A tyrosine sits on a helix of ribosomal RNA large subunit methyltransferase E, among small alanines, greasy side chains and a few acids. That patch and its neighboring loops are the site considered here for a nanobody. All structures and binding effects below are model predictions, and experiments could tell a different story.

The target: MKRSKSSRRWLDEHVNDPFVKRAQKDGLRSRSSYKLIELNEKDKLIRPGMLVMDLGSAPGGWSQVAGGIVGEKGRVLATDILPMGGLDNVDFVQGDFTEDAVFQQILDMLDGRQPDLIVSDIAPNISGVAAADQAASMYLVELTLDMVRQVLKPGGNYVVKVFQGEGSDEFLKDVRSSFEKVVIRKPEASRPRSREVYLVAKGFKG

The starting nanobody: QVQLQESGGGLVQAGGSLRLSCAASGSKFRHYALGWYRQAPGKQREFVAISRLSGGTYAGSVKGRFTISRDNAKNTVYLQMNSLEPEDTAVYYCNVGPLAPRYWGQGTQVTVSA

Predicted complex (target, then binder):
């Protein structure tokens, strides 16, 4: 997990975070794994045999959880600009999925299949300029929705981290235009001061 | 891989307008956010605007005066700068982000005289 050069309070909260300590004990790659575990328990997102796409997957916390659930009859297709260590039932493409070559590689690996679920816990590198960071975060989630519209199976589901702020209400309306039902979740594993929420969108209209 | 060409800078009187262009080559443009940043002499580079797929986001100091737009057919983003003030004097840089914000243009000088 990449940490910004933030205040001492942020560092103290992260170092003493019970979910970070629990993830280390449980052999999970990231505390963010518990966010997907909670969302899956509540919203029943992942089942054995599914094809799941994980956008912005490194270091692999969400891919690890999803790969374990979909099993050998299912598959996770993961991608990130950062490297990610191998995981059972997970195929990984390192690259920027917004580049044509990487996008085509992802399409080739899909081999005509459509994901049942697309998940993304993607976030930008923090610059420290709040307006720029919010704009960057909104652009990333807009890119994940663009991928959804190109490859997601009709009737499929979509889960994305969104930081509430400028642009997020418009994004929520855009997601609702493509899905039958969209709910907003705040997992217990999310830090209370974070503006992050998760959109859980079900029933892609195609 | 991505090459960025900024143009449209120049000298303008206060209250005037300029239109900056940033052409991206080498890769498909529509999948990139293009942003504008600026750096005045002796100051740190600051955010100006970023073109999102669903609209633009602006720094508070330029809202209402600057408009970002894009032409996907030309792989170009534009920054329309109206009601320019001497404080807008800076080198304006185009940037491809946010996944790999390491791609910068060479910059174009905007000078606003009183």
């Amino acid at each position: 997990m990449k940490r910004s050069k933030s205040s001492r309070r942020w560092l103290d909260e992260h170092v003493n975070d019970p979910f970070v300590k629990r993830a280390q004990k449980d052999g999970l790659r990231s505390r963010s794994s518990y966010k997907l575990i909670e969302l899956n328990e509540k919203d029943k997102l992942i089942r054995p045999g599914m094809l799941v796409m994980d956008l912005g997957s490194a270091p692999g916390g969400w891919s690890q959880v999803a790969g374990g659930i979909v099993g050998e009859k299912g598959r996770v297709l993961a991608t990130d600009i950062l490297p990610m260590g191998g995981l059972d039932n997970v195929d990984f493409v390192q690259g920027d999925f917004t580049e044509d070559a990487v996008f085509q590689q992802i399409l080739d690996m899909l081999d005509g299949r459509q994901p049942d679920l697309i998940v993304s816990d993607i976030a930008p590198n923090i610059s420290g300029v709040a307006a720029a960071d919010q704009a960057a975060s909104m652009y990333l989630v807009e890119l994940t929705l663009d991928m959804v519209r190109q490859v997601l199976k009709p009737g499929g589901n979509y889960v994305v981290k969104v930081f509430q702020g400028e642009g997020s209400d418009e994004f929520l309306k855009d997601v609702r235009s493509s899905f039958e039902k969209v709910v907003i979740r705040k997992p217990e594993a999310s830090r209370p001061r974070s503006r992050e929420v998760y959109l859980v969108a079900k029933g892609f209209k195609g | 891989q991505v090459q960025l060409q900024e143009s449209g800078g120049g000298l303008v009187q206060a209250g005037g307008s300029l239109r900056l262009s940033c052409a991206a080559s080498g890769s498909k443009f529509r999948h990139y956010a293009l942003g504008w940043y600026r750096q005045a002499p002796g100051k740190q580079r600051e955010f100006v605007a970023i073109s999102r797929l669903s609209g633009g986001t602006y720094a508070g100091s330029v809202k209402g005066r600057f408009t970002i737009s894009r032409d996907n057919a030309k792989n170009t983003v534009y920054l329309q700068m109206n009601s320019l003030e001497p404080e807008d004097t800076a080198v304006y840089y185009c940037n491809v982000g946010p996944l790999a914000p390491r791609y910068w243009g060479q910059g174009t000088q905007v000078t606003v005289s009183a």

Numbering runs sequentially along each chain, with no antibody scheme. The starting nanobody has no reliably modelled binding position, and each mutant is built on the running best and compared with it.

## Y32L

Y32L, in CDR1, is expected to enhance affinity and becomes the running best. The nanobody now settles into a defined position, although its Leu32 only grazes the target's Tyr139. So light a touch hardly explains the gain; perhaps removing the bulky ring lets the loop fit.

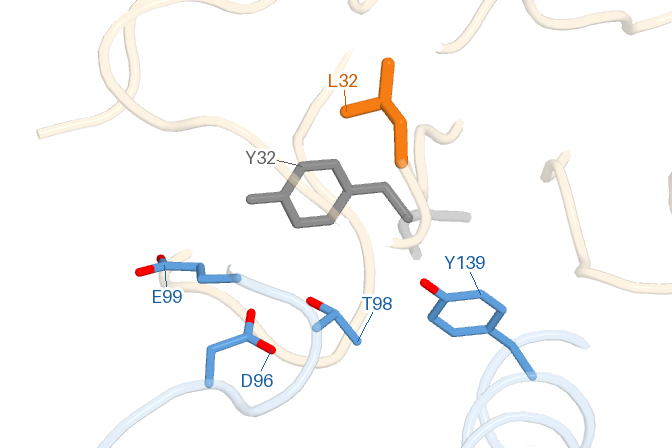
Y32L near target Asp96, Thr98, Glu99 and Tyr139, with the old side chain gray, the new one orange and target residues blue. Throughout, dashed lines are the polar contacts of just the one model drawn; the text goes by what most predictions agree on, which may be fewer bonds.

## L53F + G55H

For L53F + G55H in CDR2, predicted affinity falls sharply. The nanobody's Leu53 rests against target Tyr139, Glu142 and Leu143, while Gly55 makes no lasting contact. With both enlarged, the model cannot place the nanobody convincingly, and neither substitution can be blamed individually.

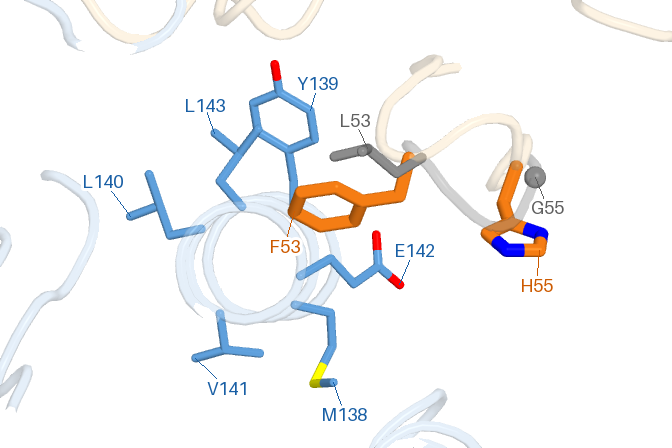
L53F + G55H laid onto the earlier design's pose, near target Tyr139, Glu142 and Leu143.

## A100T

A100T, in CDR3, is expected to leave affinity about the same and is not kept. The nanobody's Ala100 just brushes target Asp96, and threonine makes no persistent contact, which suggests a peripheral position.

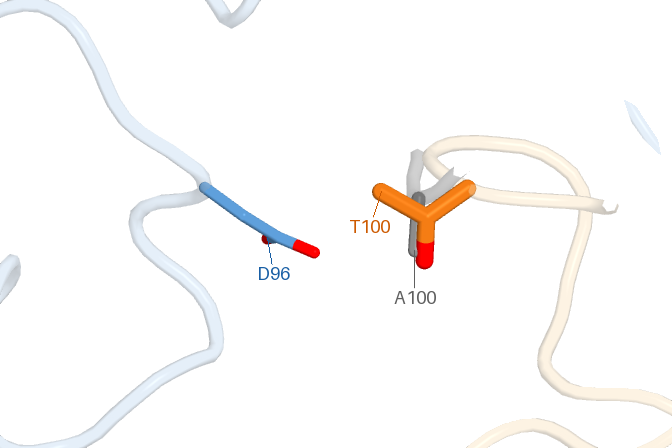
A100T near target Asp96.

## R52K + P98W

Together, R52K + P98W are expected to reduce affinity, and the binding position becomes uncertain. In CDR2, Arg52 lies against target Met138 and forms a salt bridge with Glu142. In CDR3, Pro98 nestles against target Ala136, Tyr139 and Leu140. Lysine keeps the charge with less reach and tryptophan demands far more room, so either could be responsible.

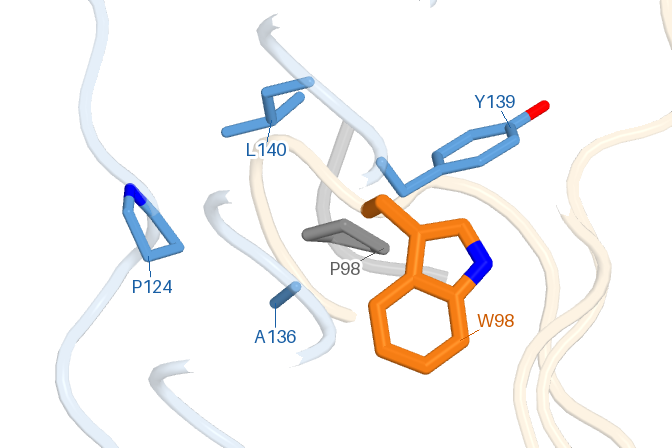
P98W near target Ala136, Tyr139 and Leu140.

## K28N

A large loss of affinity is predicted for K28N in CDR1. The nanobody's Lys28 leans on target Asp100, and their backbones share a hydrogen bond. Asparagine could make that bond too, yet no clear binding position survives. Lysine's positive charge or its influence on loop shape may matter.

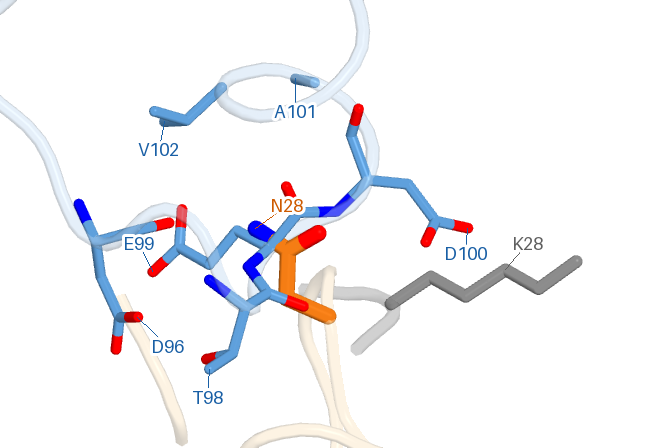
K28N laid onto the earlier design's pose, near target Thr98, Glu99 and Asp100.

## R30D + L99Y

R30D + L99Y is expected to reduce affinity greatly, leaving no dependable placement. In CDR1, Arg30 bonds backbone to backbone with target Thr98, touches Phe103 and forms a salt bridge with Asp146. In CDR3, Leu99 fits against target Asp96, Leu140 and Leu143. Aspartate would set acid against acid and tyrosine might crowd the leucine's niche, but the two effects cannot be separated.

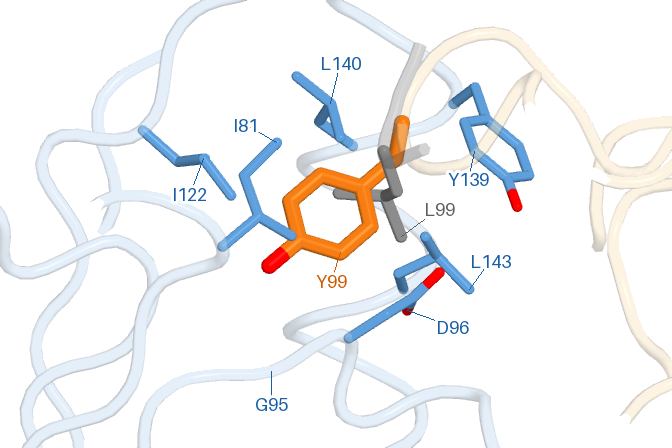
L99Y near target Ile81, Asp96, Leu140 and Leu143.

## T57Y

With T57Y in CDR2, affinity is expected to drop. The nanobody's Thr57 sits against target Ala135, whereas the tyrosine mutant cannot be positioned with confidence. A large ring may not fit so close to the helix.

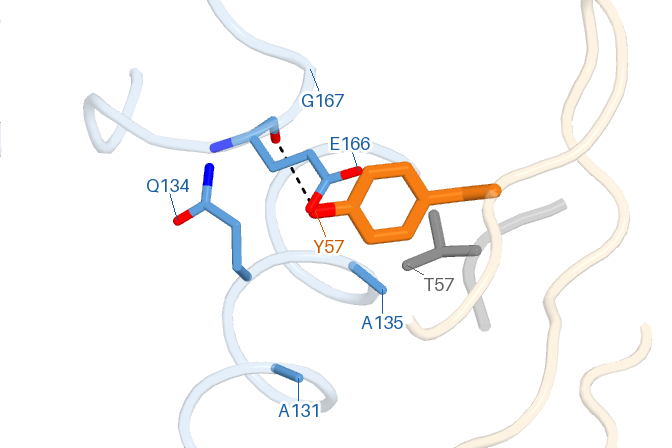
T57Y near target Ala131, Ala135 and Glu166.

## G97Q

G97Q, in CDR3, is expected to enhance affinity and is carried forward. The nanobody's Gly97 has no regular partner, while Gln97 hydrogen-bonds through its backbone to target Tyr139. Nanobody Leu99 also gains a backbone hydrogen bond to target Asp96, although Pro98 and Arg30 give up some packing. Replacing flexible glycine may steady the loop in a shape suited to these bonds.

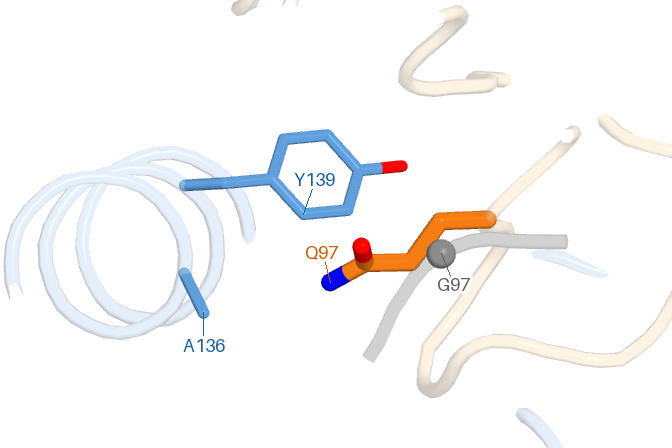
G97Q near target Ala136 and Tyr139.

## R52Y

Predicted affinity drops steeply with R52Y. The nanobody's Arg52 stretches across target Ala135, Met138 and Tyr139 and pairs with Glu142. Tyrosine cannot form that salt bridge, and in this background the model finds no convincing arrangement for it.

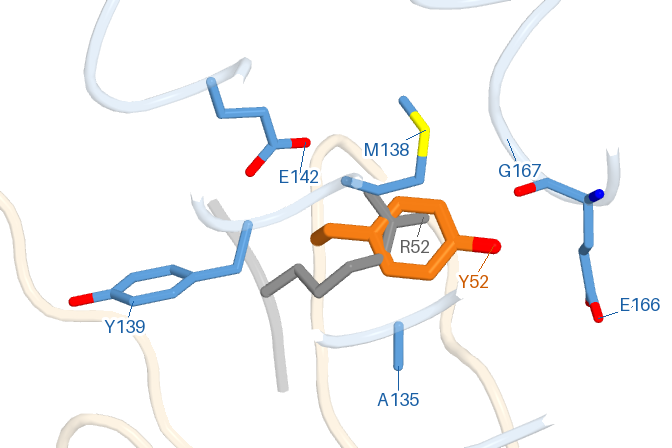
R52Y near target Ala135, Met138, Tyr139 and Glu142.

## L53V

L53V is expected to reduce affinity. Valine keeps leucine's partners, target Tyr139, Glu142 and Leu143, but its neighbors shift. Nanobody Ala33 loses a backbone hydrogen bond to target Tyr139, and Arg52 loses contact with target Ala135 and Met138, even as Ile50 picks up Ala135. The shorter side chain may seat the loops less well.

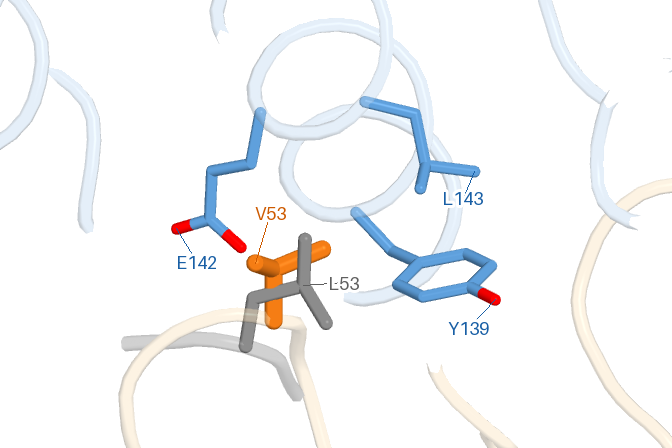
L53V near target Tyr139, Glu142 and Leu143.

## A33L + L53F

The pair A33L + L53F is expected to enhance affinity, giving a new running best. In CDR1, Leu33 lacks alanine's backbone bond to target Tyr139 but covers both that ring and Ala136. In CDR2, Phe53 keeps leucine's contacts and extends to target Asp146. Nanobody Ile50 also meets target Ala132 and Ala135, while Thr57 leaves Ala135. Fuller hydrophobic coverage of the helix is a plausible cause, though the credit belongs to the pair.

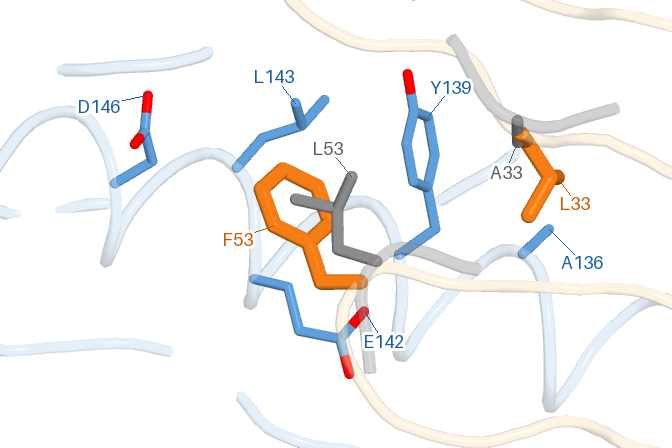
A33L + L53F near target Ala136, Tyr139, Glu142, Leu143 and Asp146.

## K28N with Leu33 and Phe53

On this background, K28N is expected to reduce affinity severely. The nanobody's Lys28 still shares a backbone hydrogen bond with target Asp100, and asparagine leaves the complex poorly defined. The added packing on the helix apparently cannot compensate.

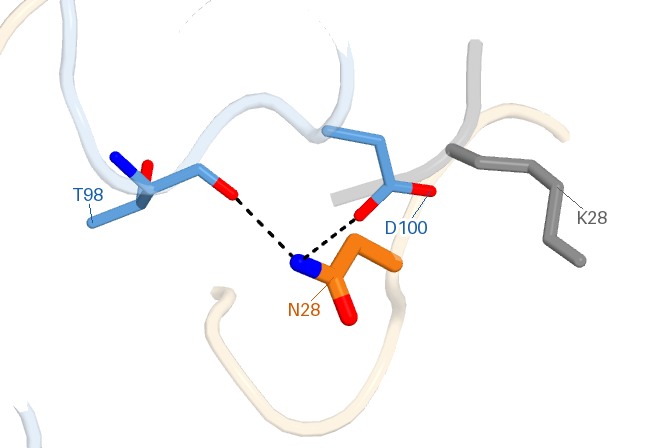
K28N near target Thr98 and Asp100.

## R52Y with Leu33 and Phe53

Here R52Y is expected to enhance affinity, and it is kept. The salt bridge goes, but the nanobody's Tyr52 lies across target Ala135, Met138, Tyr139 and Glu142, and its Thr57 gains a hydrogen bond to target Glu166. The only difference from the earlier R52Y mutant is A33L + L53F, so that pair probably seats the nanobody in a way that accommodates the ring.

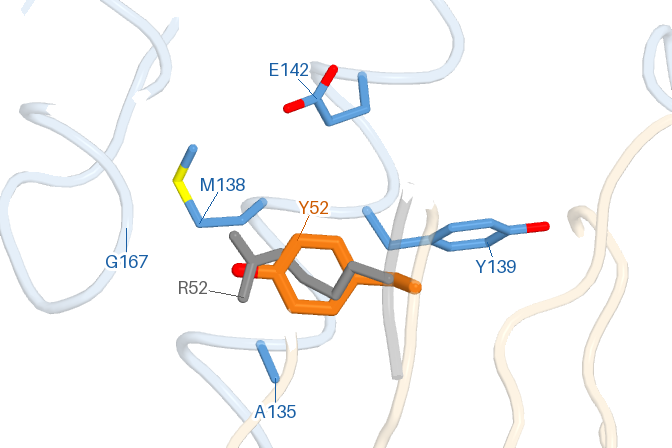
R52Y near target Ala135, Met138, Tyr139 and Glu142.

## K28N with Tyr52

K28N brings a large predicted loss of affinity in this setting too. The running best retains the backbone bond from its Lys28 to target Asp100, while the mutant has no trustworthy placement. Changes in CDR2 do not seem to relieve the demands on CDR1.

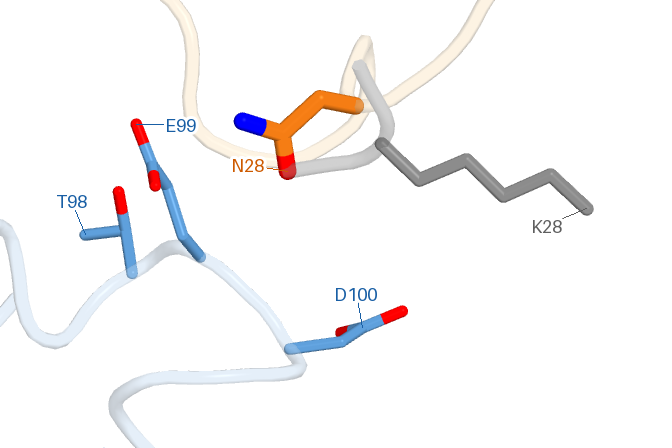
K28N near target Thr98, Glu99 and Asp100.

## L33F + Y52I

Combining L33F + Y52I is expected to reduce affinity greatly, and the binding position is no longer clear. The nanobody's Leu33 and Tyr52 both touch target Tyr139. Phenylalanine might crowd the space by target Ala136, and isoleucine might cover too little helix, but this mutant cannot distinguish the two.

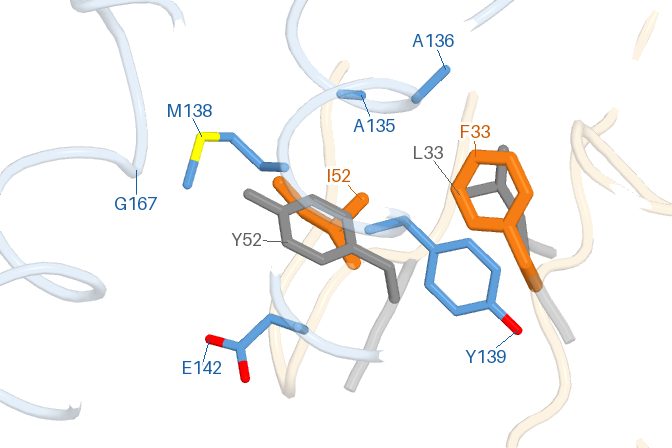
L33F + Y52I near target Ala135, Ala136, Met138, Tyr139 and Glu142.

## G55H

On its own, G55H is expected to enhance affinity and joins the running best. Where glycine has no steady partner, the nanobody's His55 hydrogen-bonds to target Glu142 and rests against Glu170. A hydrogen-bond donor suits this acidic edge. Phe53 with His55 fared badly earlier, so the intervening substitutions probably make the combination workable.

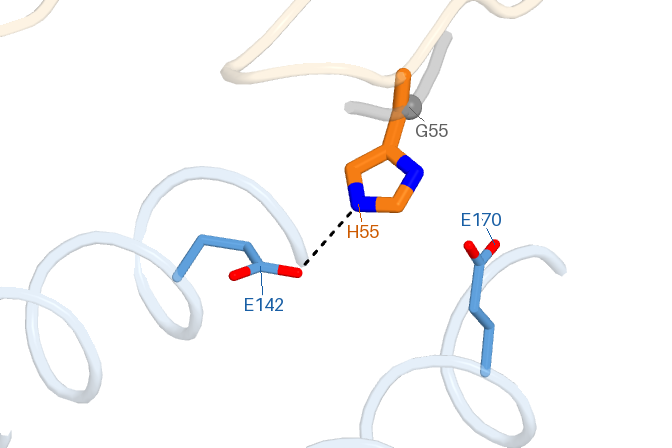
G55H near target Glu142 and Glu170.

## K28N with His55

Affinity is expected to fall sharply with K28N, although this mutant does have a defined position. Its Asn28 hydrogen-bonds to target Asp100 and the backbone of Thr98, replacing lysine's backbone-to-backbone bond. However, nanobody Phe29 comes away from target Thr98 and Glu99, and Arg30 loses its backbone bond to Thr98. New contacts, even these hydrogen bonds, seem a poor trade for the original alignment of the two loops.

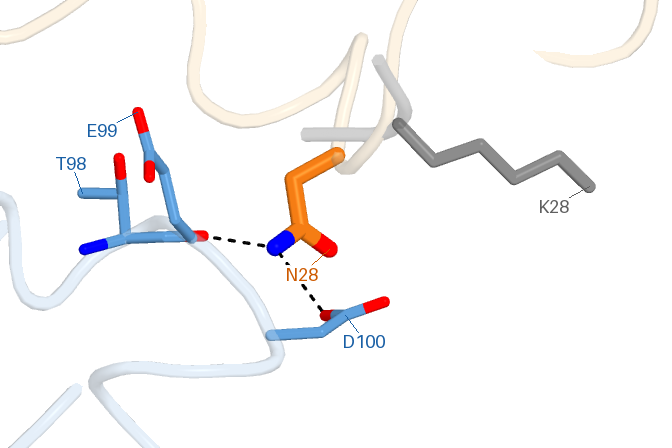
K28N near target Thr98, Glu99 and Asp100, with the old binder laid onto the new pose.

## Y52I

Y52I alone is expected to reduce affinity by a wide margin. The nanobody's Ile52 still touches target Ala135 and Tyr139 but misses Met138 and Glu142, and its His55 loses the hydrogen bond to Glu142. Hydrophobicity appears insufficient here without the reach of arginine or tyrosine.

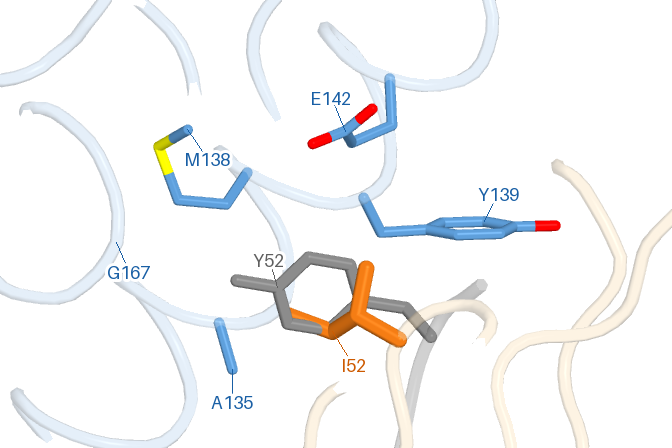
Y52I near target Ala135, Met138, Tyr139 and Glu142.

## What the target wants

The best design carries Y32L + A33L + R52Y + L53F + G55H + G97Q. It has a confidently modelled interface and is predicted to bind far better than the start.

Its sequence: QVQLQESGGGLVQAGGSLRLSCAASGSKFRHLLLGWYRQAPGKQREFVAISYFSHGTYAGSVKGRFTISRDNAKNTVYLQMNSLEPEDTAVYYCNVQPLAPRYWGQGTQVTVSA

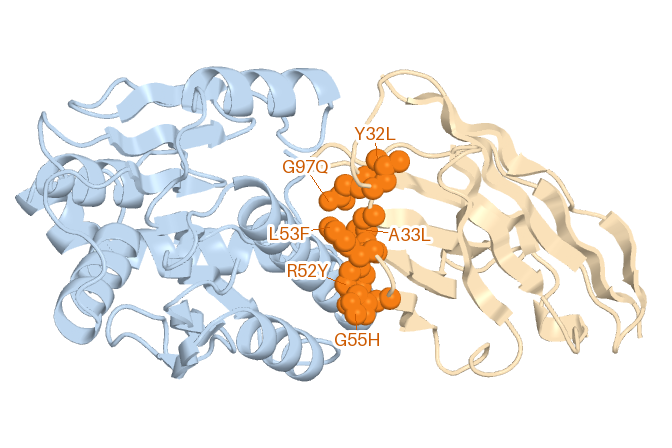
The final complex, with the target pale blue, the nanobody pale orange and side chains that differ from the start as orange spheres.

The predictions favor surrounding the target's Tyr139. Nanobody Leu33, Tyr52 and Phe53 supply hydrophobic and aromatic cover, while the backbones of His31, Gln97 and Pro98 supply hydrogen bonds. Leucine is preferred to tyrosine at nanobody position 32, and glutamine to glycine at 97.

Around that center, the target's acids take positive or hydrogen-bonding partners: nanobody Arg30 and His31 for Asp146, and His55 for Glu142. Nanobody Lys28 and Arg30 align their backbones with target Asp100 and Thr98, and nanobody Leu99 rests against target Ile81, Asp96 and Phe97.

On the nanobody, the predictions argue against asparagine at 28, short branched side chains at 52 and 53, and tyrosine at 57. An acid at 30 and larger rings at 33, 98 and 99 are suspect, though tested only in pairs. Tyr52 and His55 are favored only in designs that already carry Leu33 and Phe53, so each is best judged together with its neighbors.